The target is a YARHG domain-containing protein from Ciceribacter.

Target sequence: MLTIVVPLCAVTSEQVFAQDYDRMSCDELWYERNAIYAAKGYCFKTDRARSVFGRACFPPFGKLTRNETQRVNLIEQWERYYGCR

Starting minibinder sequence: SEEARRAIREILRTLKEMLRELRRLEKEGPSEEEAHEFFRRVIKAMREFFRVEERFPPSEEEVEEAERLLEELFRLLRRLRRRARRREEASSS

In silico complex, binder last:
């Protein structure tokens, strides 16, 4: 008899694409939104963004795909709802 | 396609229903948590619209209608959140 009952805490490999912006702070939302731009080589101008993401930029210089634009729009709705800045 | 048109129409119907529901909820003076729960529902509907849009672009009229409904929903929710927070502040002093 080799039946073993293992109480496994199944670690679900959730794709943490910031799918749920619920309860994020304004700083976290700001970071998530700008990280999308940073991944696309955006040329940041503010001291805040440069200190976090650096000054280097590269093609496509912040041009977003449709999917990326939609994600930015969703994050912006959360920022507006919380009154960020 | 007929499937895509039906999906878009269903989302638009849901947004209209949500707006009617939200206006009713506004009269009740909802808590911040109740407004937040409703906001999450509207965000989910917005995401669903994006998913359908990726497969089958809606007509210009359908896009304008969705944008108008979403804008009104978010505007009301921001107002409800502000009012709920003011009530919480007043009751805690």
């Amino acid at each position: 008899m080799l039946t073993i009952v293992v109480p496994l805490c199944a670690v679900t490999s959730e794709q943490v694409f910031a799918q749920d912006y619920d309860r994020m702070s304004c700083d976290e939302l700001w970071y998530e939104r700008n990280a999308i731009y940073a991944a696309k080589g955006y040329c940041f101008k503010t001291d805040r963004a440069r200190s976090v993401f650096g000054r280097a930029c590269f093609p496509p210089f912040g041009k977003l795909t449709r999917n990326e634009t939609q994600r930015v729009n969703l994050i912006e709705q959360w920022e507006r709802y919380y009154g960020c800045r | 396609s007929e499937e895509a048109r039906r999906a878009i129409r269903e989302i638009l119907r849901t947004l209209k229903e949500m707006l009617r529901e939200l206006r009713r909820l506004e009269k009740e003076g909802p808590s911040e948590e109740e407004a937040h729960e409703f906001f999450r529902r509207v965000i989910k509907a917005m995401r669903e619209f994006f998913r359908v849009e990726e497969r089958f672009p809606p007509s210009e009229e359908e896009v304008e209608e969705a944008e108008r409904l979403l804008e009104e929903l978010f505007r009301l929710l921001r107002r409800l959140r502000r009012r709920a927070r003011r009530r919480e502040e007043a009751s805690s002093s």

All structures and binding effects described here are computed predictions, and none is an experimental measurement.

The first step makes two replacements in the binder, Arg47→Glu in helix 2 and Arg78→Phe in helix 3. Arg47 rests against the target's Leu74, while Arg78 lies along the target's Tyr81 and Arg80, despite sharing the latter's positive charge. The pair is predicted to impair binding. Both new side chains keep the old partners, and the charge repulsion with Arg80 is gone, so the contacts offer no clear explanation. The starting design remains the incumbent, the best design so far.

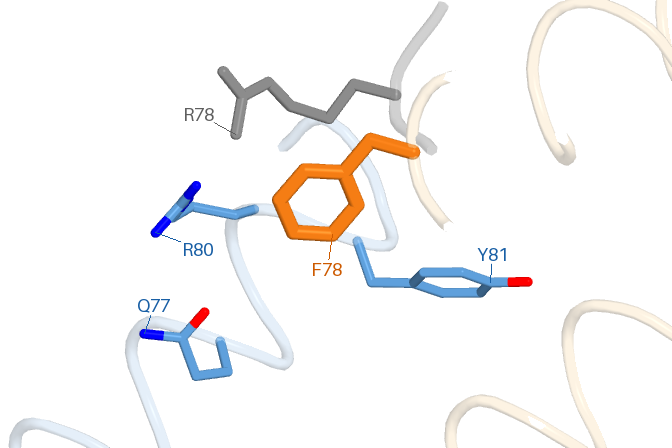
Binder Arg78→Phe beside target Gln77, Arg80 and Tyr81, with the old side chain gray, the new one orange and target residues blue. Throughout, dashed lines are the polar contacts of just the one model drawn; a bond that most other predictions lack is treated as absent in the text.

The next step tries Arg78→Phe alone, again changing the binder's contact with target Arg80 and Tyr81. Computed binding goes down sharply, and the binder can no longer be placed reliably on the target. Arginine's flexible, polar side chain may suit this spot better than a rigid ring, even with a like charge nearby.

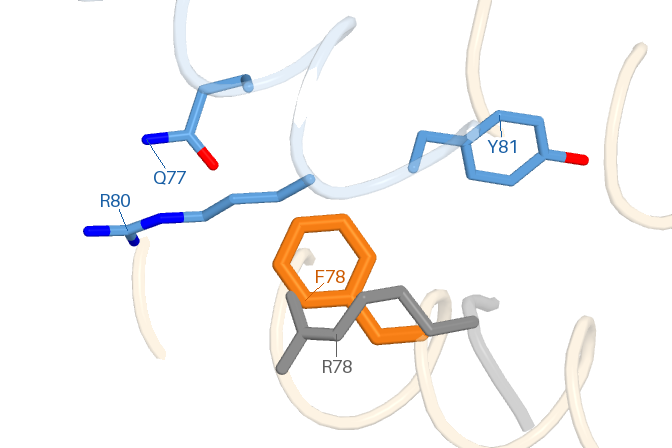
Binder Arg78→Phe with target Gln77, Arg80 and Tyr81.

Glu32→Lys and Phe50→Asn come together, both in binder helix 2. Glu32 only grazes the target's Tyr81, whereas Phe50 covers its Gln70 and Leu74. The combination is predicted to be harmful. Lys32 stays peripheral, and Asn50 reaches Gln70 but not Leu74. Losing that hydrophobic contact is a plausible cost, although the charge reversal at 32 could also contribute.

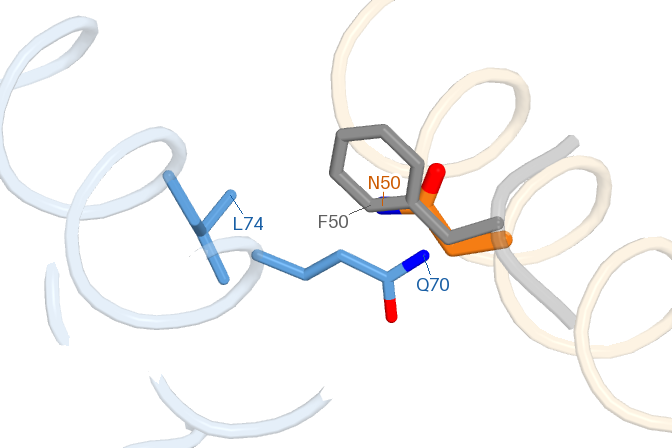
Binder Phe50→Asn with target Gln70 and Leu74.

Ala35→Leu enlarges a helix 2 residue that has little contact with the target's Tyr81. It is predicted to be harmless, with binding about unchanged, and the incumbent stays. Leucine makes no more of the contact than alanine does, which suggests that extra hydrophobic bulk has little to engage here.

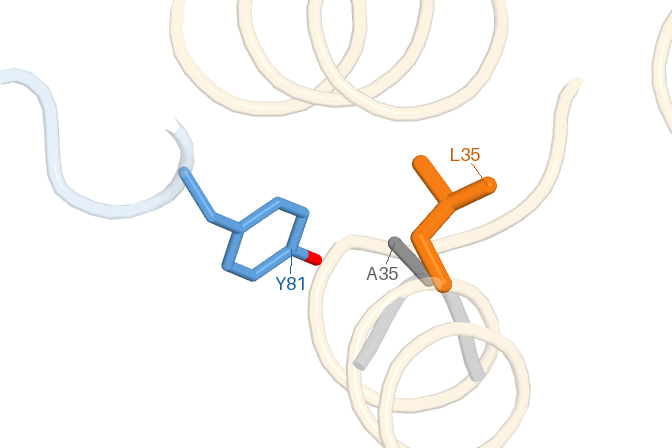
Binder Ala35→Leu with target Tyr81.

Phe50→Leu puts a smaller, branched side chain in place of the binder ring that covers target Gln70 and Leu74. This is predicted to be severely damaging, and no dependable binding arrangement emerges. Hydrophobicity alone is apparently insufficient at this position, where the ring's reach and flat face may matter.

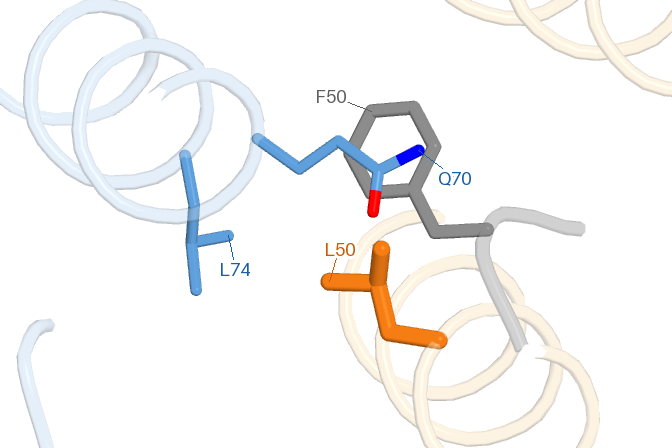
Binder Phe50→Leu with target Gln70 and Leu74.

The same exchange is made earlier in binder helix 2 with Phe39→Leu. Phe39 nestles against the target's Gln77, Trp78 and Tyr81. Computed binding falls steeply, leaving the binder's position uncertain. Leucine's short, forked shape may fit poorly against this largely aromatic patch.

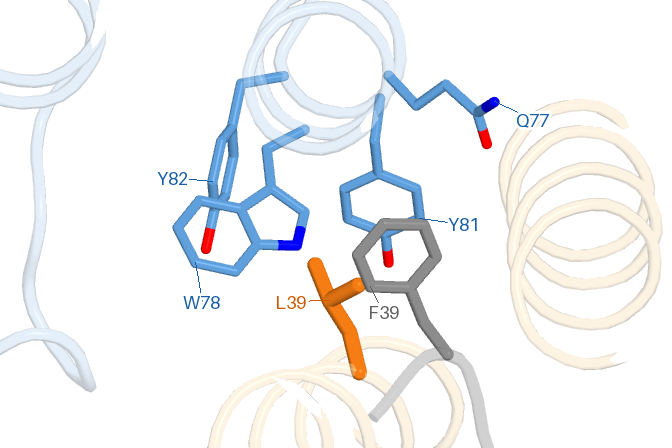
Binder Phe39→Leu with target Gln77, Trp78, Tyr81 and Tyr82.

Phe39→Val is then paired with Arg78→Ile, altering two binder residues that share the target's Tyr81, with Phe39 also meeting Gln77 and Trp78, and Arg78 meeting Arg80. The pair is predicted to impair binding greatly, and the modelled complex is too uncertain to give contacts. Both new residues are shorter and branch close to the backbone, which helices tend to disfavor, so either could be responsible.

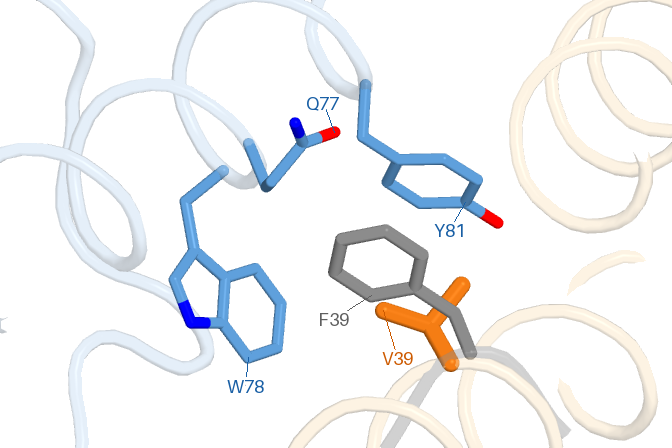
Binder Phe39→Val with target Gln77, Trp78 and Tyr81, the variant laid onto the earlier design's pose.

Arg78→Trp brings the largest aromatic side chain to the binder position beside target Arg80 and Tyr81. It is predicted to be very harmful, again without a trustworthy placement. Tryptophan can in principle stack with both arginine and tyrosine, but every hydrophobic residue tried here has been part of a weaker predicted binder. The site seems to prefer something long and polar.

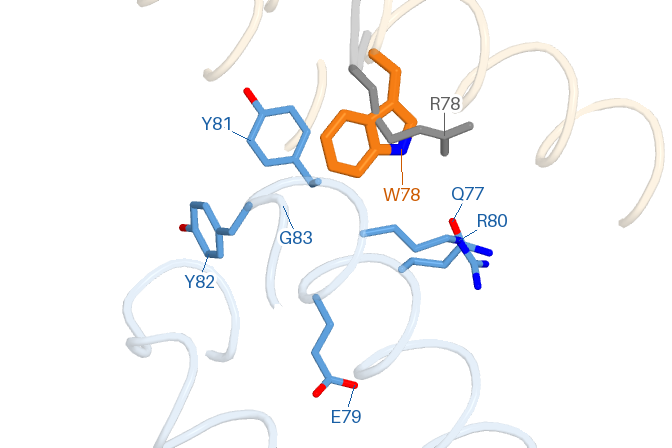
Binder Arg78→Trp with target Gln77, Glu79, Arg80, Tyr81, Tyr82 and Gly83.

Arg47→Glu is now tested alone, reversing the charge of the binder residue that rests on target Leu74. The replacement is predicted to be advantageous, and this design becomes the incumbent. Glu47 keeps the Leu74 contact, and in helix 3 the binder's Arg81 gains a hydrogen bond to the backbone of target Tyr81. The local contacts do not explain the gain, though reducing the positive charge of an arginine-rich binder might help. The setback in the first step now appears to come from Arg78→Phe.

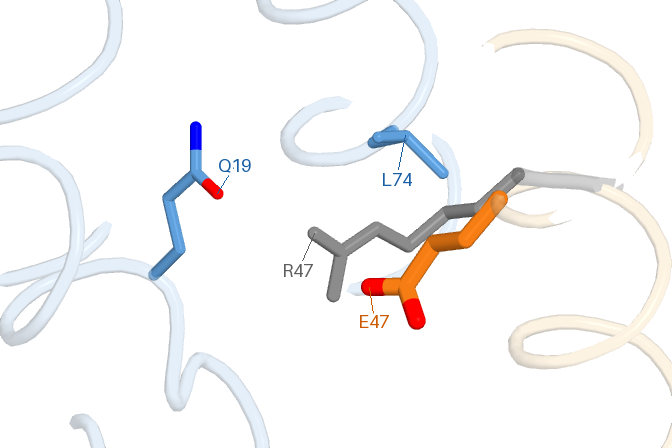
Binder Arg47→Glu with target Gln19 and Leu74.

Phe50→Tyr adds a hydroxyl to the binder ring lying over target Gln70 and Leu74. Computed binding goes up, and Tyr50 joins Glu47 in the incumbent. Tyrosine retains both contacts and forms a hydrogen bond with the target's Asn73. The likely lesson is that a polar group pays when it finds a partner without sacrificing the existing fit.

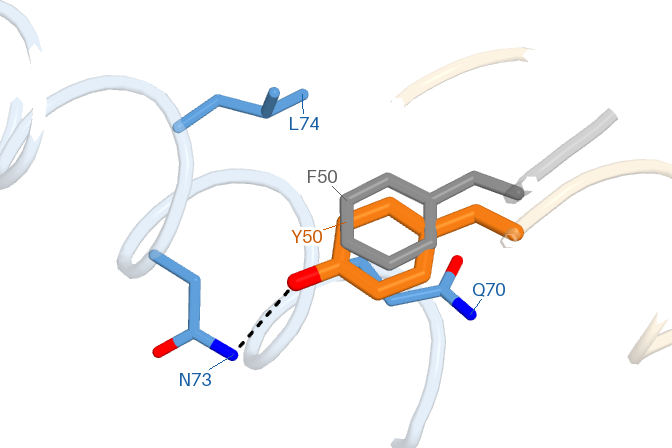
Binder Phe50→Tyr with target Gln70, Asn73 and Leu74.

In binder helix 3, Phe74→His changes a ring that leans on the target's Gln77. This step is predicted to impair binding. His74 hydrogen-bonds to Gln77 and also reaches target Arg80 and Tyr81, but the binder's His36 trades a hydrogen bond with target Asp22 for one with Tyr82, and its Met46 leaves target Asn73. The added contacts may not repay the cost of burying a more polar ring.

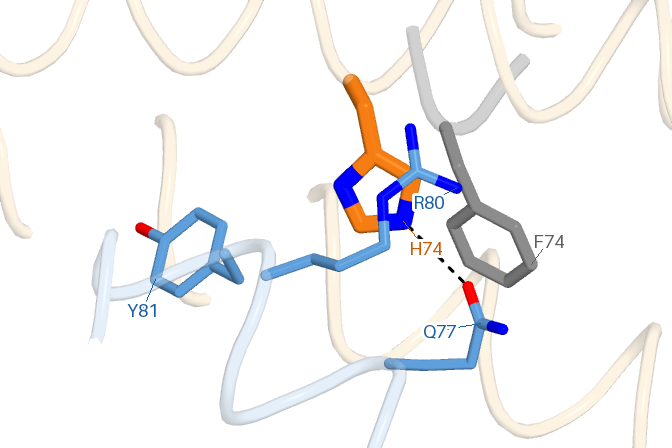
Binder Phe74→His with target Gln77, Arg80 and Tyr81.

Phe39→Asn places a small amide where the binder's ring meets target Gln77, Trp78 and Tyr81. It is predicted to be damaging. Asn39 still touches the two aromatic residues but loses Gln77, while the binder's Ile43 parts from target Leu74 and its Arg78 from target Tyr81. A short polar side chain probably fills this space incompletely and loosens the surrounding fit.

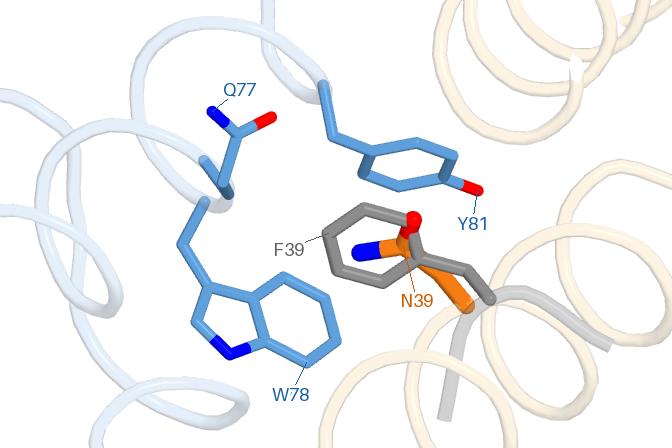
Binder Phe39→Asn with target Gln77, Trp78 and Tyr81.

The following step combines Phe39→Gly with Tyr50→Gln. It removes both the binder ring facing target Gln77, Trp78 and Tyr81 and the one that covers Gln70 and Leu74 and bonds to Asn73. Computed binding drops by a wide margin. Gly39 scarcely reaches Tyr81, and Gln50 touches only Asn73, without the hydrogen bond. Both patches lose coverage, and glycine may also destabilize the helix, but the two effects cannot be separated.

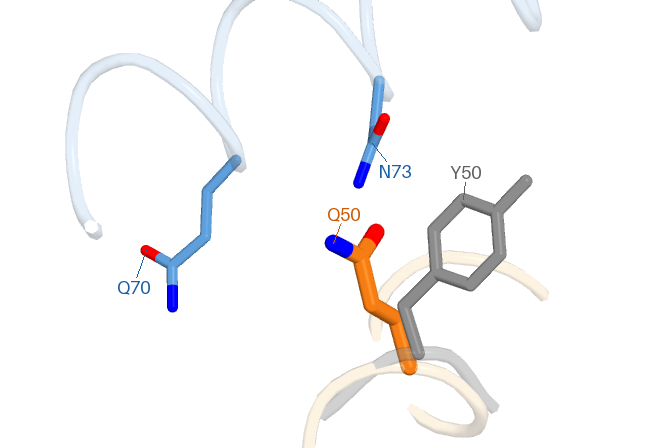
Binder Tyr50→Gln with target Gln70 and Asn73, the old binder laid onto the new pose.

His36→Met and Phe39→Ile alter neighboring turns of binder helix 2. His36 hydrogen-bonds to target Asp22, sits among Trp78, Tyr81 and Tyr82, and makes a backbone hydrogen bond with Tyr81; Phe39 meets Gln77, Trp78 and Tyr81. Together the replacements are predicted to be harmful. The binder shifts, each new residue touches only Tyr81, and even the binder's distant Tyr50 loses its bond to target Asn73. The original pair likely helps hold the whole helix in register.

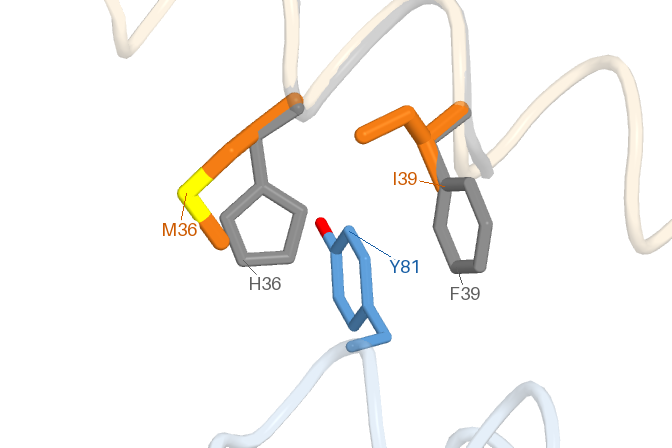
Binder His36→Met and Phe39→Ile with target Tyr81, the old binder laid onto the new pose.

Further along that helix, Tyr50→Trp accompanies Glu53→Phe. Tyr50 engages target Gln70, Asn73 and Leu74, and Glu53 forms a salt bridge with target Arg66. The step is predicted to be highly damaging, with no credible bound arrangement. It removes a hydroxyl and a complementary charge while adding bulk, and any of these changes could be the cause.

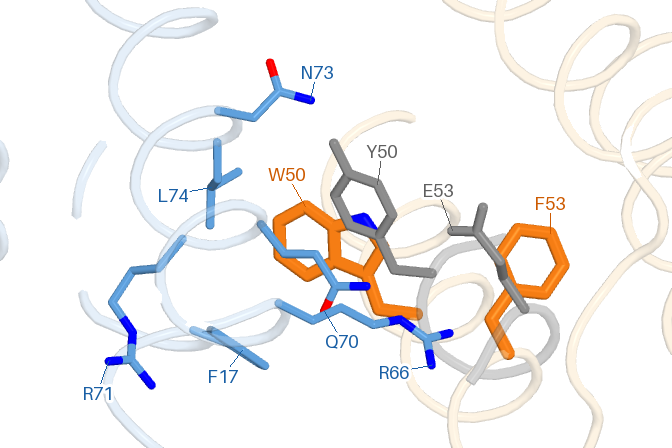
Binder Tyr50→Trp and Glu53→Phe with target Phe17, Arg66, Gln70, Arg71, Asn73 and Leu74.

Glu32→Gln neutralizes the binder residue at the fringe of target Tyr81, while Phe39→Tyr adds a hydroxyl to the ring against Gln77, Trp78 and Tyr81. Computed binding goes down. Gln32 remains marginal, and Tyr39 keeps the ring's contacts while hydrogen-bonding to the side chain and backbone of Gln77. Elsewhere, the binder's Met46 loses target Asn73 and its Arg81 loses a bond to the backbone of target Tyr82. Accommodating the hydroxyl may disturb the fit, though an effect of Gln32 cannot be excluded.

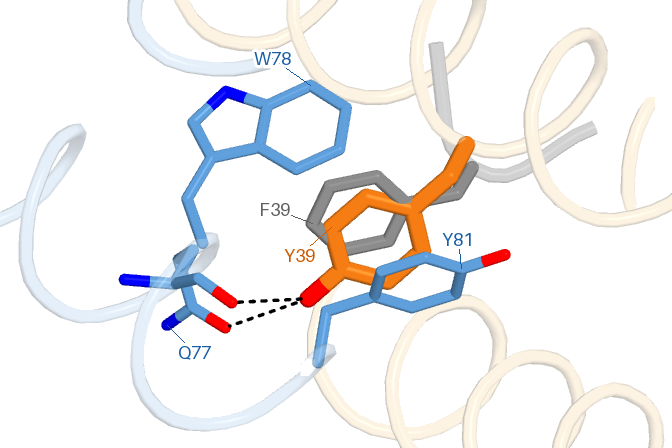
Binder Phe39→Tyr with target Gln77, Trp78 and Tyr81.

Another step joins Phe39→Met with Glu54→Asn, at opposite ends of the contact stretch of binder helix 2. Phe39 fills the patch formed by target Gln77, Trp78 and Tyr81, while Glu54 only skims target Arg66 and Asn67. The pair is predicted to improve binding, and both enter the incumbent. Met39 keeps the ring's partners, perhaps because a long, unbranched chain can mold itself to them. Asn54 hydrogen-bonds to target Asn67 and Gln70, although the binder's Glu53 gives up its salt bridge with Arg66. Neither replacement is tested alone, so the credit belongs to the pair.

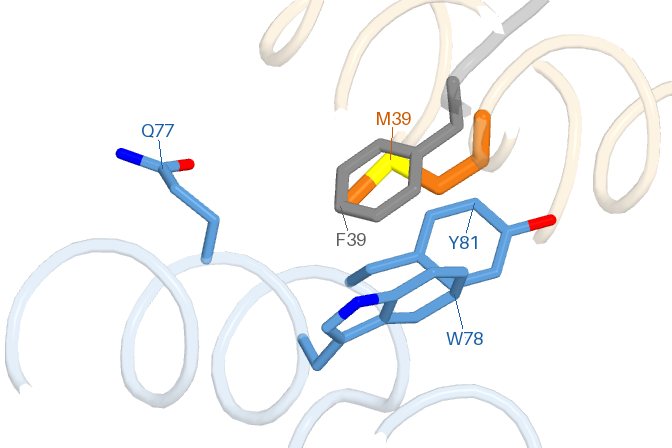
Binder Phe39→Met with target Gln77, Trp78 and Tyr81.

Met39→Trp returns an aromatic side chain, now a larger one, to the binder position facing target Gln77, Trp78 and Tyr81. It is predicted to be strongly harmful. Trp39 touches the same residues, but the binder's His36 switches a hydrogen bond from target Tyr82 to Asp22, its Leu77 loses target Tyr81, and its Arg81 loses the bond to the Tyr82 backbone. The bulky ring probably crowds the site and nudges helix 3 away.

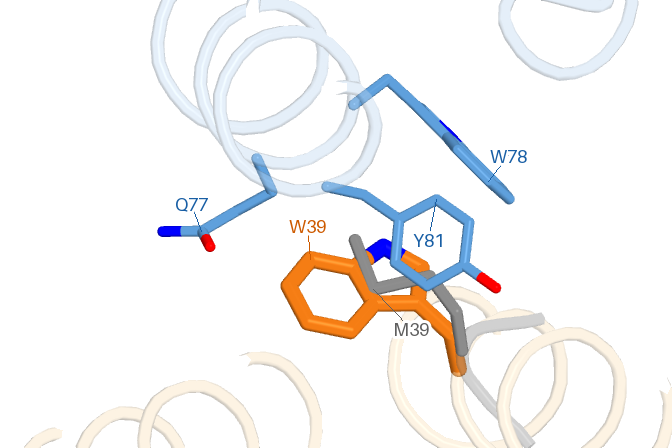
Binder Met39→Trp with target Gln77, Trp78 and Tyr81.

The best design overall carries Phe39→Met, Arg47→Glu, Phe50→Tyr and Glu54→Asn, and is predicted to bind far better than the starting design, with a confidently modelled interface.

Final sequence: SEEARRAIREILRTLKEMLRELRRLEKEGPSEEEAHEFMRRVIKAMEEFYRVENRFPPSEEEVEEAERLLEELFRLLRRLRRRARRREEASSS

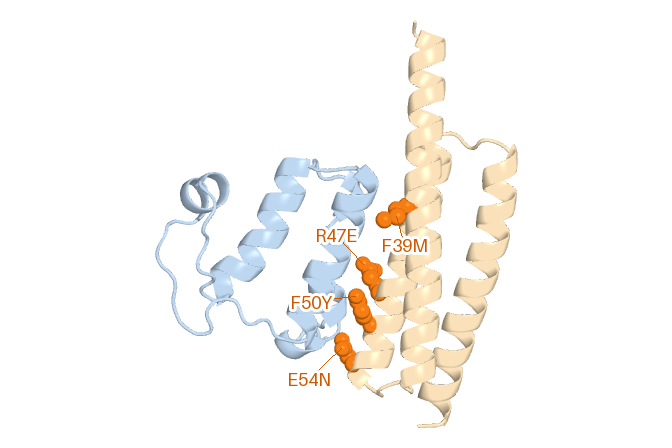
The whole final complex, with the target pale blue, the binder pale orange and side chains that differ from the start as orange spheres.

For this target, the predictions favor a binder helix that lays fitted nonpolar side chains along target Leu74, Gln77, Trp78 and Tyr81, with polar partners at both ends. Binder position 39 favors methionine, as tested alongside Asn54, or phenylalanine, and Ile43 and Met46 continue that surface. Position 50 favors tyrosine, which covers Leu74 and bonds to Asn73. Glutamate is preferred to arginine at 47, and Asn54 suits the target's Asn67 and Gln70. At the other end, the binder's His36 engages target Asp22, Tyr81 and Tyr82, and its Arg40 forms a salt bridge with Asp22. Helix 3 supports the interface through Phe74, Arg78 and Arg81.

The predictions argue against small, branched aliphatic or oversized side chains at binder position 39, loss of the ring at 50, histidine at 74 and hydrophobic residues at 78, while extra bulk at 35 brings no benefit. They favor preserving the overall fit, since neither adding a hydrogen bond nor removing a charge repulsion reliably raises computed binding.